# Side-chain changes in a nanobody directed at CmtR

The nanobody covered a largely helical surface of CmtR, an HTH-type transcriptional regulator from Actinomycetes. On this surface, leucines and alanines from two helices and their connecting loop lay among acidic residues and arginines. All structures and binding outcomes described here were computed rather than measured.

Target sequence: MLTIAPEIEVLARFGRALADPIRCRILLALREAPAHPADLAELLGISRTRLSNHLACLRDCGLVVAVPVGRRTRYELADPRLGHALDDLRTAVVAVAADSTCPDAADKNCC

Starting nanobody (VHH) sequence: QVQLVESGGRLVQTGGSLRLSCAASGDTSSIFVMGWFRQAPGKEREFVAAIWRRDGSTYYADSVAGRFTISRDNAKNTVALQMNSLKPEDTAIYYCAAYAKSSDGISKSYWGQGTQVTVSS

A model of the two together, with the target as the first chain:
């Protein structure tokens, strides 16, 4: 069995994490400040159960960490460099011409 | 600490329009999101709309998308909710909310007292 290159797998996992608008909003909120799950669910307009599922996904992908604070838990970005990367990614994508289209018309979810 | 004061709630007829306003005071520089929630009698408080300070981007509950518009005046630390095509199910107390980085570095929510909106048949 051939070994899959780790950097390709990391990039693909990061891309799958960002493909969901709710997970993007979680990351952008945590870029601003660490948050308790209750406040984050409220801010995003979603149930605590739905938020918990997304936080578990982000935690398992290594993008957020859960930090105990007394009997409560706060979430934060796993590394502050992730906040800078999100900023750079947003800037790079906005710089693409508005009339750009995905070259593969057979894959409707490409963009 | 942040204080929020809502205004503009009143009785309107179905199909009508109404504009709510919310003014923030206190430590407003720490606010990163402001928004609106509502609570109908006997129901849980629900999200309506929010606007981000950083880039002005907005997001809405599905039930109000296309009918409501949130806007912000950064210089005055106010947000407004323009409500068009009002329906009886929009009847609720509307609360302004702000999400800010507190002194301990963790995000915290702040709430106004609410303003009543009633949409008659």

Numbering runs sequentially along each chain and follows no antibody scheme. In the starting model, binder W52 lay against target L28 and A29, while binder V33, Y59 and Y99 met target L43. Binder Y99 and the framework residues F37, R45 and W111 gathered around target E42. Each round changed the parent, meaning the best nanobody so far.

## Round 1: Y99M/S107P

As a variant of the starting design, Y99M/S107P was predicted to be a far weaker binder. In CDR3, Y99 had hydrogen-bonded to target E42 and rested against E42 and L43, while S107 had made a backbone hydrogen bond with target P34. The variant could not be placed reliably on the target. Methionine lacks tyrosine's hydroxyl and proline lacks a backbone NH, so either change could have been responsible.

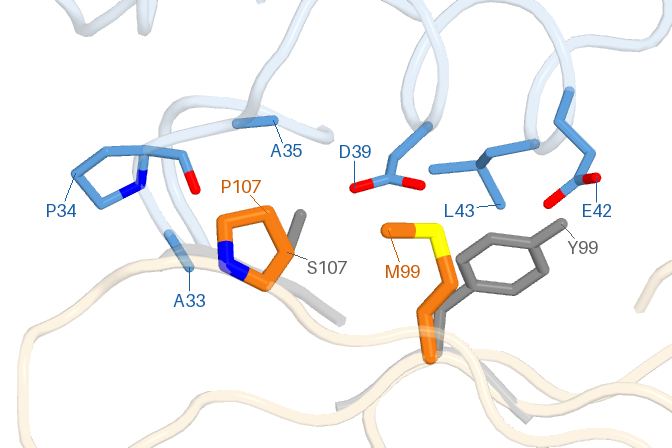
Y99M/S107P laid onto the parent's pose near target P34, E42 and L43, with old side chains gray, new ones orange and target residues blue. The close-ups each come from a single predicted structure, whose polar contacts are dashed; a bond that most other predictions lack is treated as absent in the text.

## Round 2: G105S/S109L

In simulations of the complex, G105S/S109L was predicted to bind less favorably than the parent. Within CDR3, position 105 stayed marginal, while L109 pressed against target E42, which serine had only grazed. Binder Y99 and I106 gained packing, but Y99 lost its hydrogen bond to E42. A leucine beside that carboxylate may have disturbed its polar pairing.

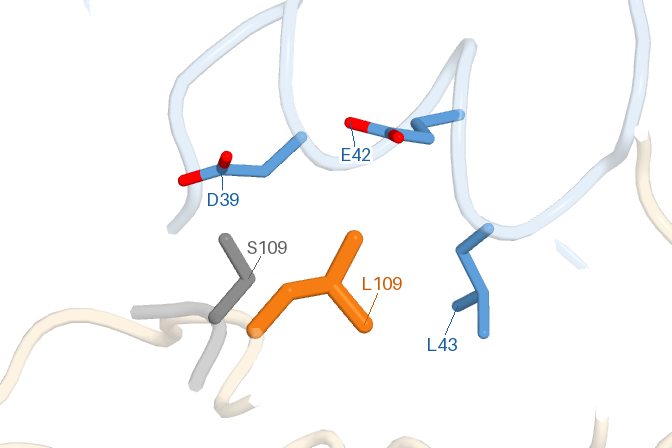
S109L beside target D39, E42 and L43.

## Round 3: Y59I/Y99F

Against CmtR, Y59I/Y99F was predicted to perform worse than the parent. In CDR2, I59 still reached target R25 but lost tyrosine's contact with L44 and its hydrogen bond to the L43 backbone. F99 lay against target D39 and L43 but could not hydrogen-bond to E42, which also lost its salt bridge with binder R45. These losses probably cost more than the new contact with D39 could repay.

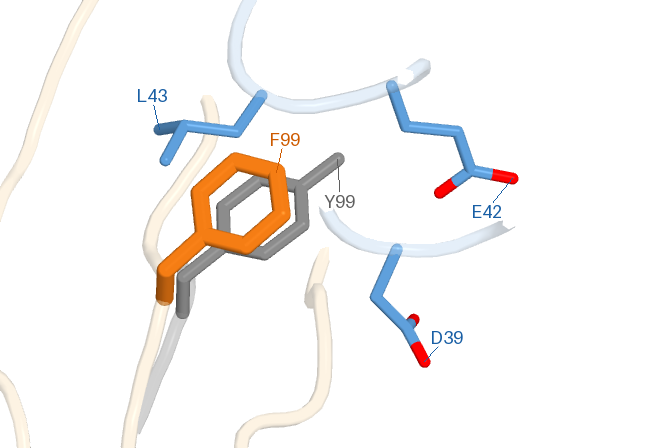
Y99F with target D39, E42 and L43.

## Round 4: Y99L/I106S

Given Y99L/I106S, the nanobody was expected to bind worse. L99 retained only target L43, and S106, also in CDR3, merely brushed target R74, where isoleucine had packed. Despite small gains nearby, binder R45 lost its salt bridge to target E42 and binder Y59 lost target L44. Poorer engagement of E42 was again a plausible cause.

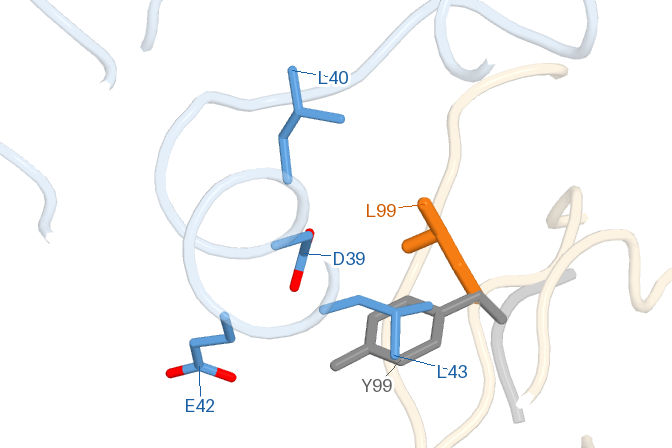
Y99L among target D39, L40, E42 and L43.

## Round 5: V33A/S107W

V33A/S107W raised the predicted affinity. W107 kept serine's backbone hydrogen bond with target P34, added one to the backbone of target A33, and spread over target A29, A33, A35, D39, L40 and L43. In CDR1, binder A33 still touched target L43, which binder W52 now reached too. The broad indole appeared well suited to this mostly nonpolar patch, although the two changes were not tested separately here. The variant became the parent.

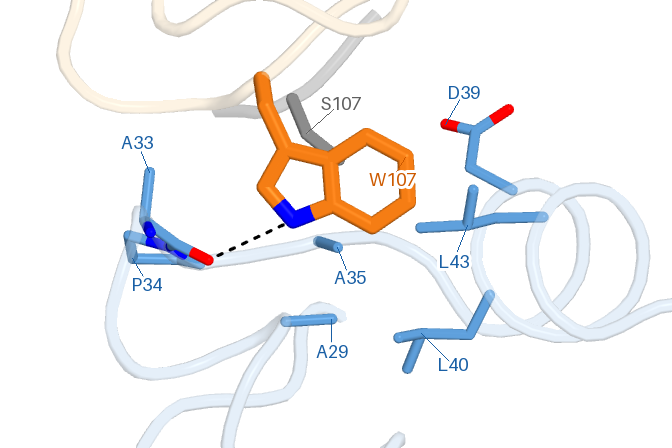
S107W with target A29, A33, P34, A35, D39, L40 and L43.

## Round 6: F32L

F32L was predicted to be a much weaker binder than its new parent. The F32 ring in CDR1 had rested on target E32, and with leucine no dependable complex emerged. One contact hardly explained so large a loss, so the ring may also have supported the neighboring binder loops.

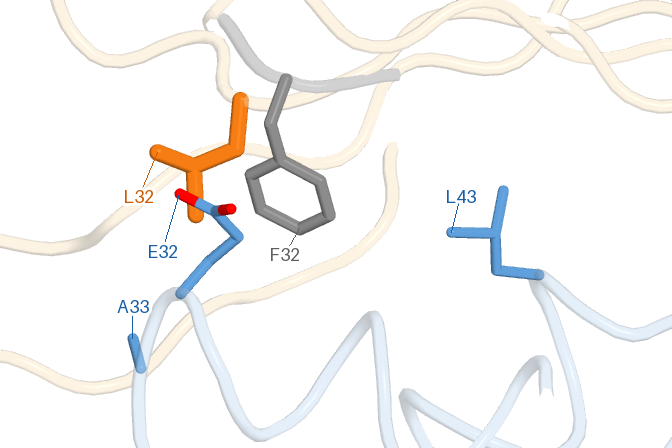
F32L near target E32, A33 and L43.

## Round 7: W107S/S109D

In simulations, W107S/S109D was computed to bind far less favorably than the parent. Its position on the target was uncertain, leaving only the old contacts to interpret. Serine removed the indole that had covered the nonpolar patch. Aspartate added a negative charge where S109 had skimmed target E42, possibly causing repulsion as well.

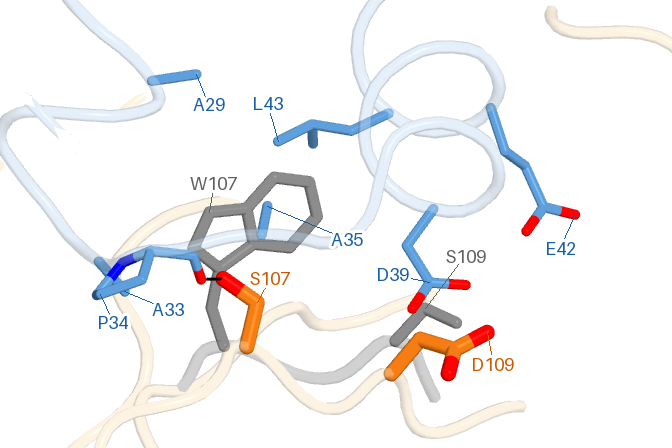
W107S/S109D with target A29, A35, D39, E42 and L43.

## Round 8: Y59R/I106S

Y59R/I106S performed worse than the parent in the predictions. R59 contacted target L44 and hydrogen-bonded to its backbone, but gave up target R25 and the bond to the L43 backbone. S106 lost isoleucine's packing on target P34. Arginine may have been a poor neighbor for the like-charged R25, and serine offered little surface to the proline ring.

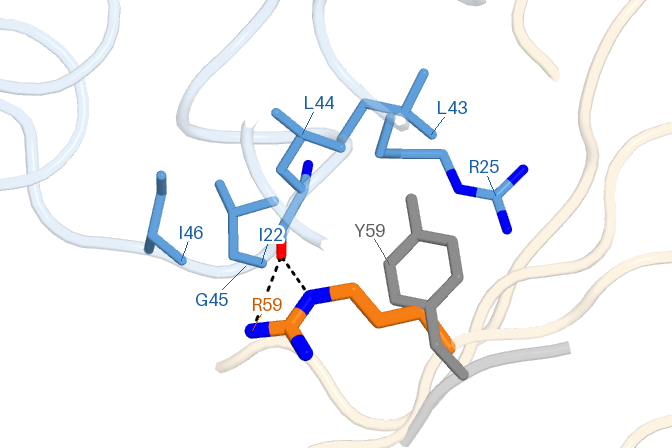
Y59R near target R25, L43, L44 and G45.

## Round 9: W107K/S109H

With W107K/S109H, the nanobody was expected to bind far worse. No trustworthy binding geometry was obtained. S109 had made only glancing contact with target E42, whereas W107 had covered a broad patch. A flexible, charged lysine seemed a poor substitute for that flat ring, though histidine could have contributed to the loss.

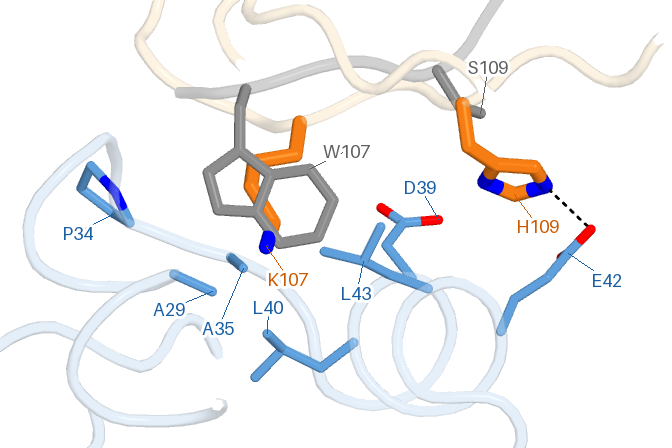
W107K/S109H with target A29, P34, D39, L40, E42 and L43.

## Round 10: Y59M/I106L

Y59M/I106L left the predicted affinity essentially unchanged. M59 lost the hydrogen bond to the target L43 backbone but preserved packing on both R25 and L44. L106 kept target P34 and added R74. Either the hydrogen bond mattered little or the extra packing offset its loss. The parent was retained.

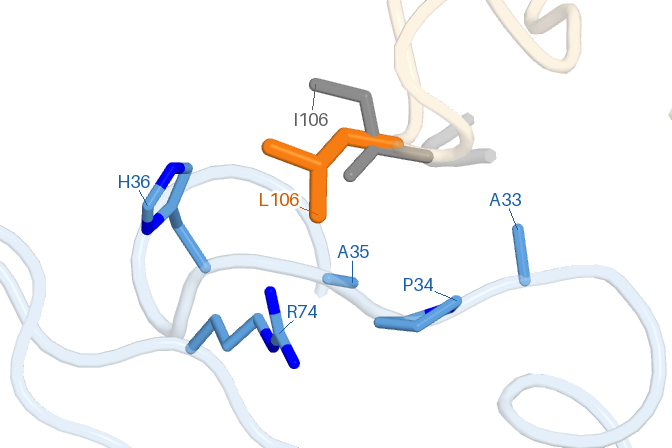
I106L beside target P34, H36 and R74.

## Round 11: D55Y

D55Y was predicted to be a stronger binder than the parent. This CDR2 position exchanged a salt bridge with target R90 for packing against the same arginine. Binder F47 also gained target L43, and binder W52 gained target E32. An aromatic ring can lie along an arginine side chain, which may have been worth more than a salt bridge competing with water. D55Y was carried forward.

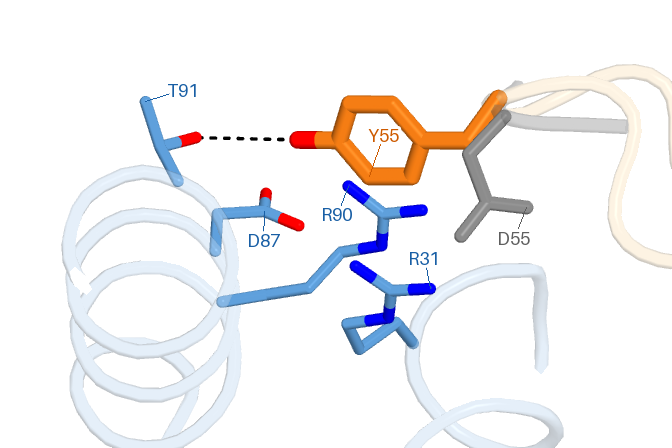
D55Y with target R31, D87, R90 and T91.

## Round 12: S29F/K101L

In the simulated complex, S29F/K101L was predicted to bind much less favorably than the parent. Binder position 29, in CDR1, had no lasting target contact before or after, and L101 in CDR3 touched target A33 just as lysine had. The contacts did not explain the result.

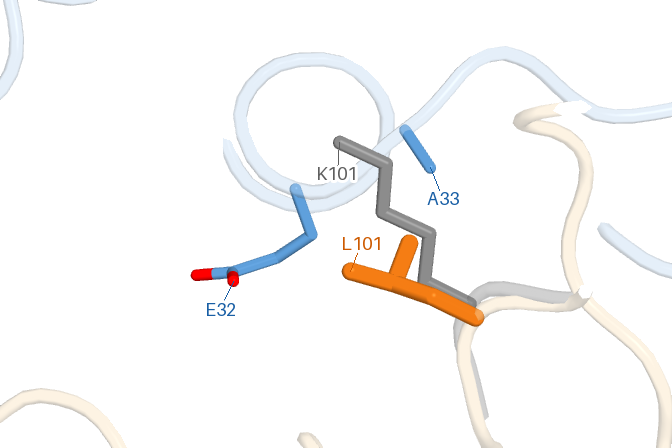
K101L next to target E32 and A33.

## Round 13: Y55D/W107S

Against CmtR, Y55D/W107S was computed to perform far worse than the parent. Both changes restored starting residues. D55 regained the salt bridge with target R90, while S107 kept only the backbone bond with target P34. Binder F47 and I106 also lost packing, although S109 gained a hydrogen bond to target E42. These polar contacts apparently could not replace the two aromatic side chains.

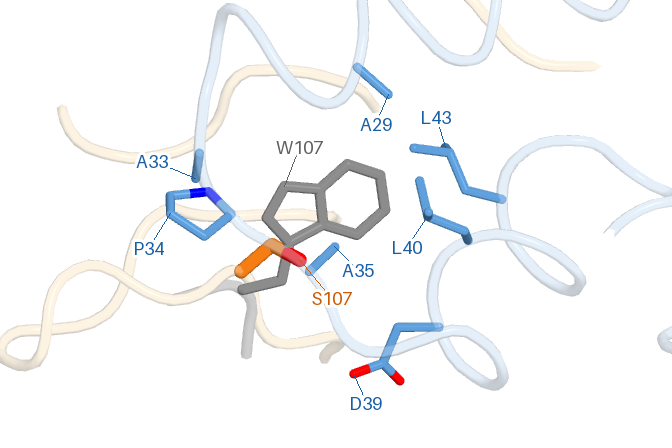
W107S with target A29, A33, P34, A35, L40 and L43.

## Round 14: A33S/Y99T

Given A33S/Y99T, the nanobody was expected to bind much worse. In the parent, binder A33 only grazed target L43, while Y99 engaged both target E42 and L43. The variant yielded no reliable arrangement with the target. Threonine was probably too short to stand in for tyrosine, and serine added polarity near a leucine.

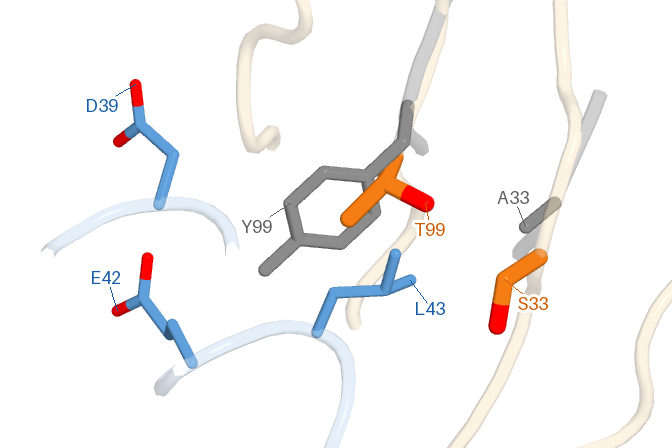
A33S/Y99T near target D39, E42 and L43.

## Round 15: Y99F/K101L

Y99F/K101L sharply lowered the predicted affinity. F99 kept target L43 but lost both packing and hydrogen bonding with E42. L101 scarcely reached target A33, and binder F47 lost target L43. The missing hydroxyl and the removal of a positive charge near target E32 could both have contributed.

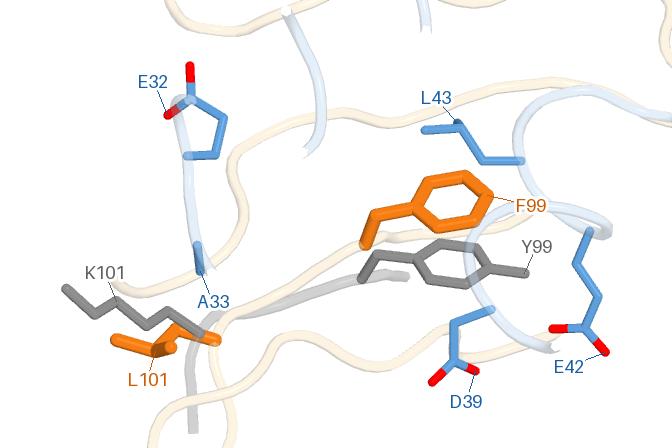
Y99F/K101L with target E32, A33, D39, E42 and L43.

## Round 16: S29F

S29F alone was predicted to be a weaker binder than the parent. Neither side chain made a persistent target contact, so the cause was not evident at the interface. The loss was smaller than that of S29F/K101L on the same parent, suggesting that K101L had carried its own cost.

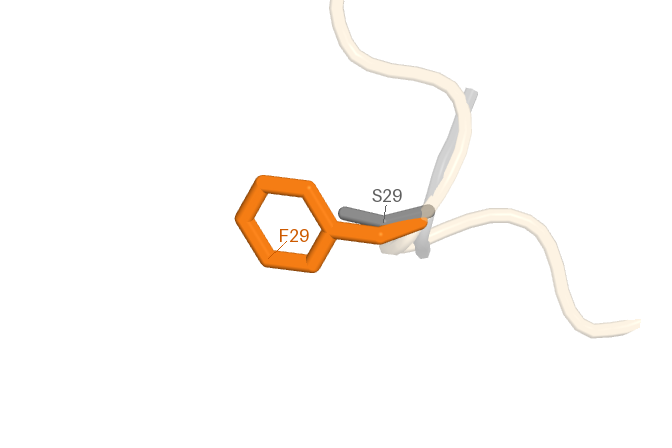
S29F, with no target residue close enough to be drawn.

## Round 17: R54H/Y55W

In simulations, R54H/Y55W was predicted to bind far less favorably than the parent. R54 in CDR2 had formed salt bridges with target E32 and D87, despite lying near the like-charged R31. H54 made neither. W55 kept target R90 and added L28, while binder Y99 lost packing on target E42. The lost salt bridges were the likelier cause, though the bulkier tryptophan could not be excluded.

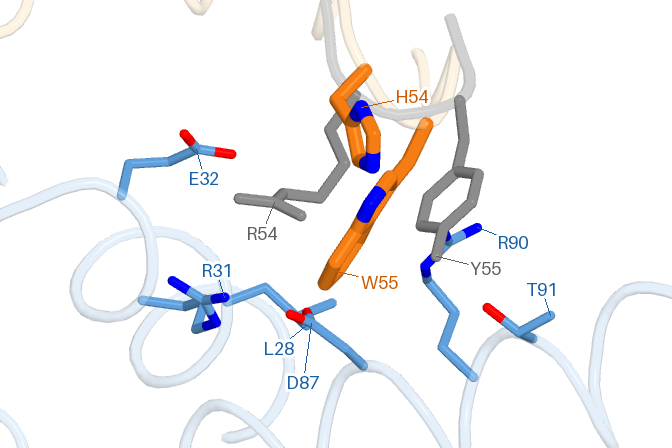
R54H/Y55W among target L28, R31, E32, D87 and R90.

## Round 18: M34V/S109P

M34V/S109P was predicted to perform better than the parent. P109 settled against target D39, whereas serine had only skimmed E42. Binder position 34, in CDR1, had no stable target contact in either form. Binder F32 gained target A29 and L43, and W52 exchanged target E32 for R25, while F47 and R54 lost some packing. Proline may have stiffened CDR3 and valine may have adjusted CDR1, but their effects were not separated. Both were kept.

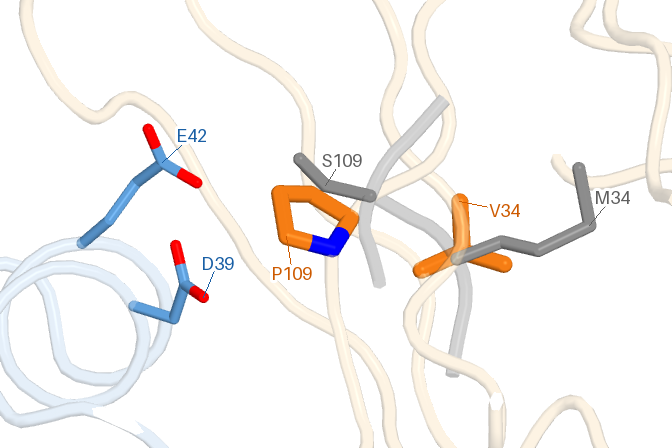
M34V/S109P with target D39 and E42.

## The resulting design: V33A/M34V/D55Y/S107W/S109P

The best design combined the changes from rounds 5, 11 and 18. It had a confidently modelled interface and was predicted to bind far better than the starting nanobody.

Final sequence: QVQLVESGGRLVQTGGSLRLSCAASGDTSSIFAVGWFRQAPGKEREFVAAIWRRYGSTYYADSVAGRFTISRDNAKNTVALQMNSLKPEDTAIYYCAAYAKSSDGIWKPYWGQGTQVTVSS

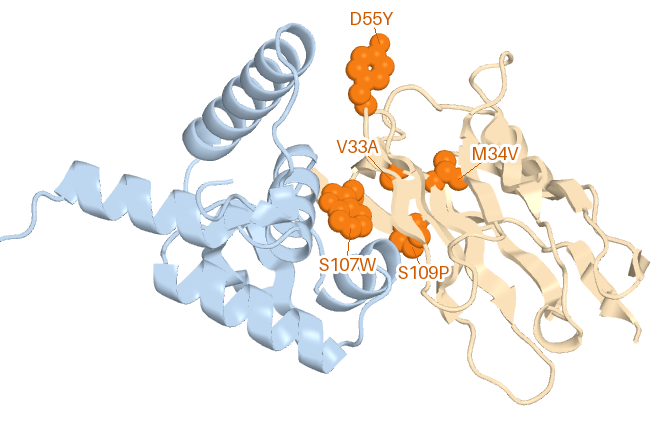
The whole final complex, with the target pale blue, the binder pale orange and side chains that differ from the start as orange spheres.

## What the predictions favored

The predictions favored aromatic cover for the target's nonpolar surface. Binder W107 spanned the patch around target A29, A33, A35, L40 and L43 and hydrogen-bonded to the target backbone, supported by binder F32 and W52. Tyrosine was preferred to aspartate at binder position 55, although its contact with target R90 was not evident in the final model. Alanine at binder position 33, valine at 34 and proline at 109 were favored only as members of pairs.

The target's acidic residues were best matched by long polar side chains: binder R54 for target E32, and binder Y99 for target E42. Every replacement of Y99 lowered predicted binding, though each came with a second change. Binder positions 59 and 106 tolerated methionine and leucine together, which preserved packing on target R25, L44 and P34.

The predictions disfavored leucine at binder position 32, phenylalanine at 29 and probably leucine at 101. On the evidence of paired changes, they also argued against small or charged residues at 107, serine at 106, isoleucine or arginine at 59, and any change that removed the salt bridge from R54 to target E32 or the hydrogen bond from Y99 to target E42.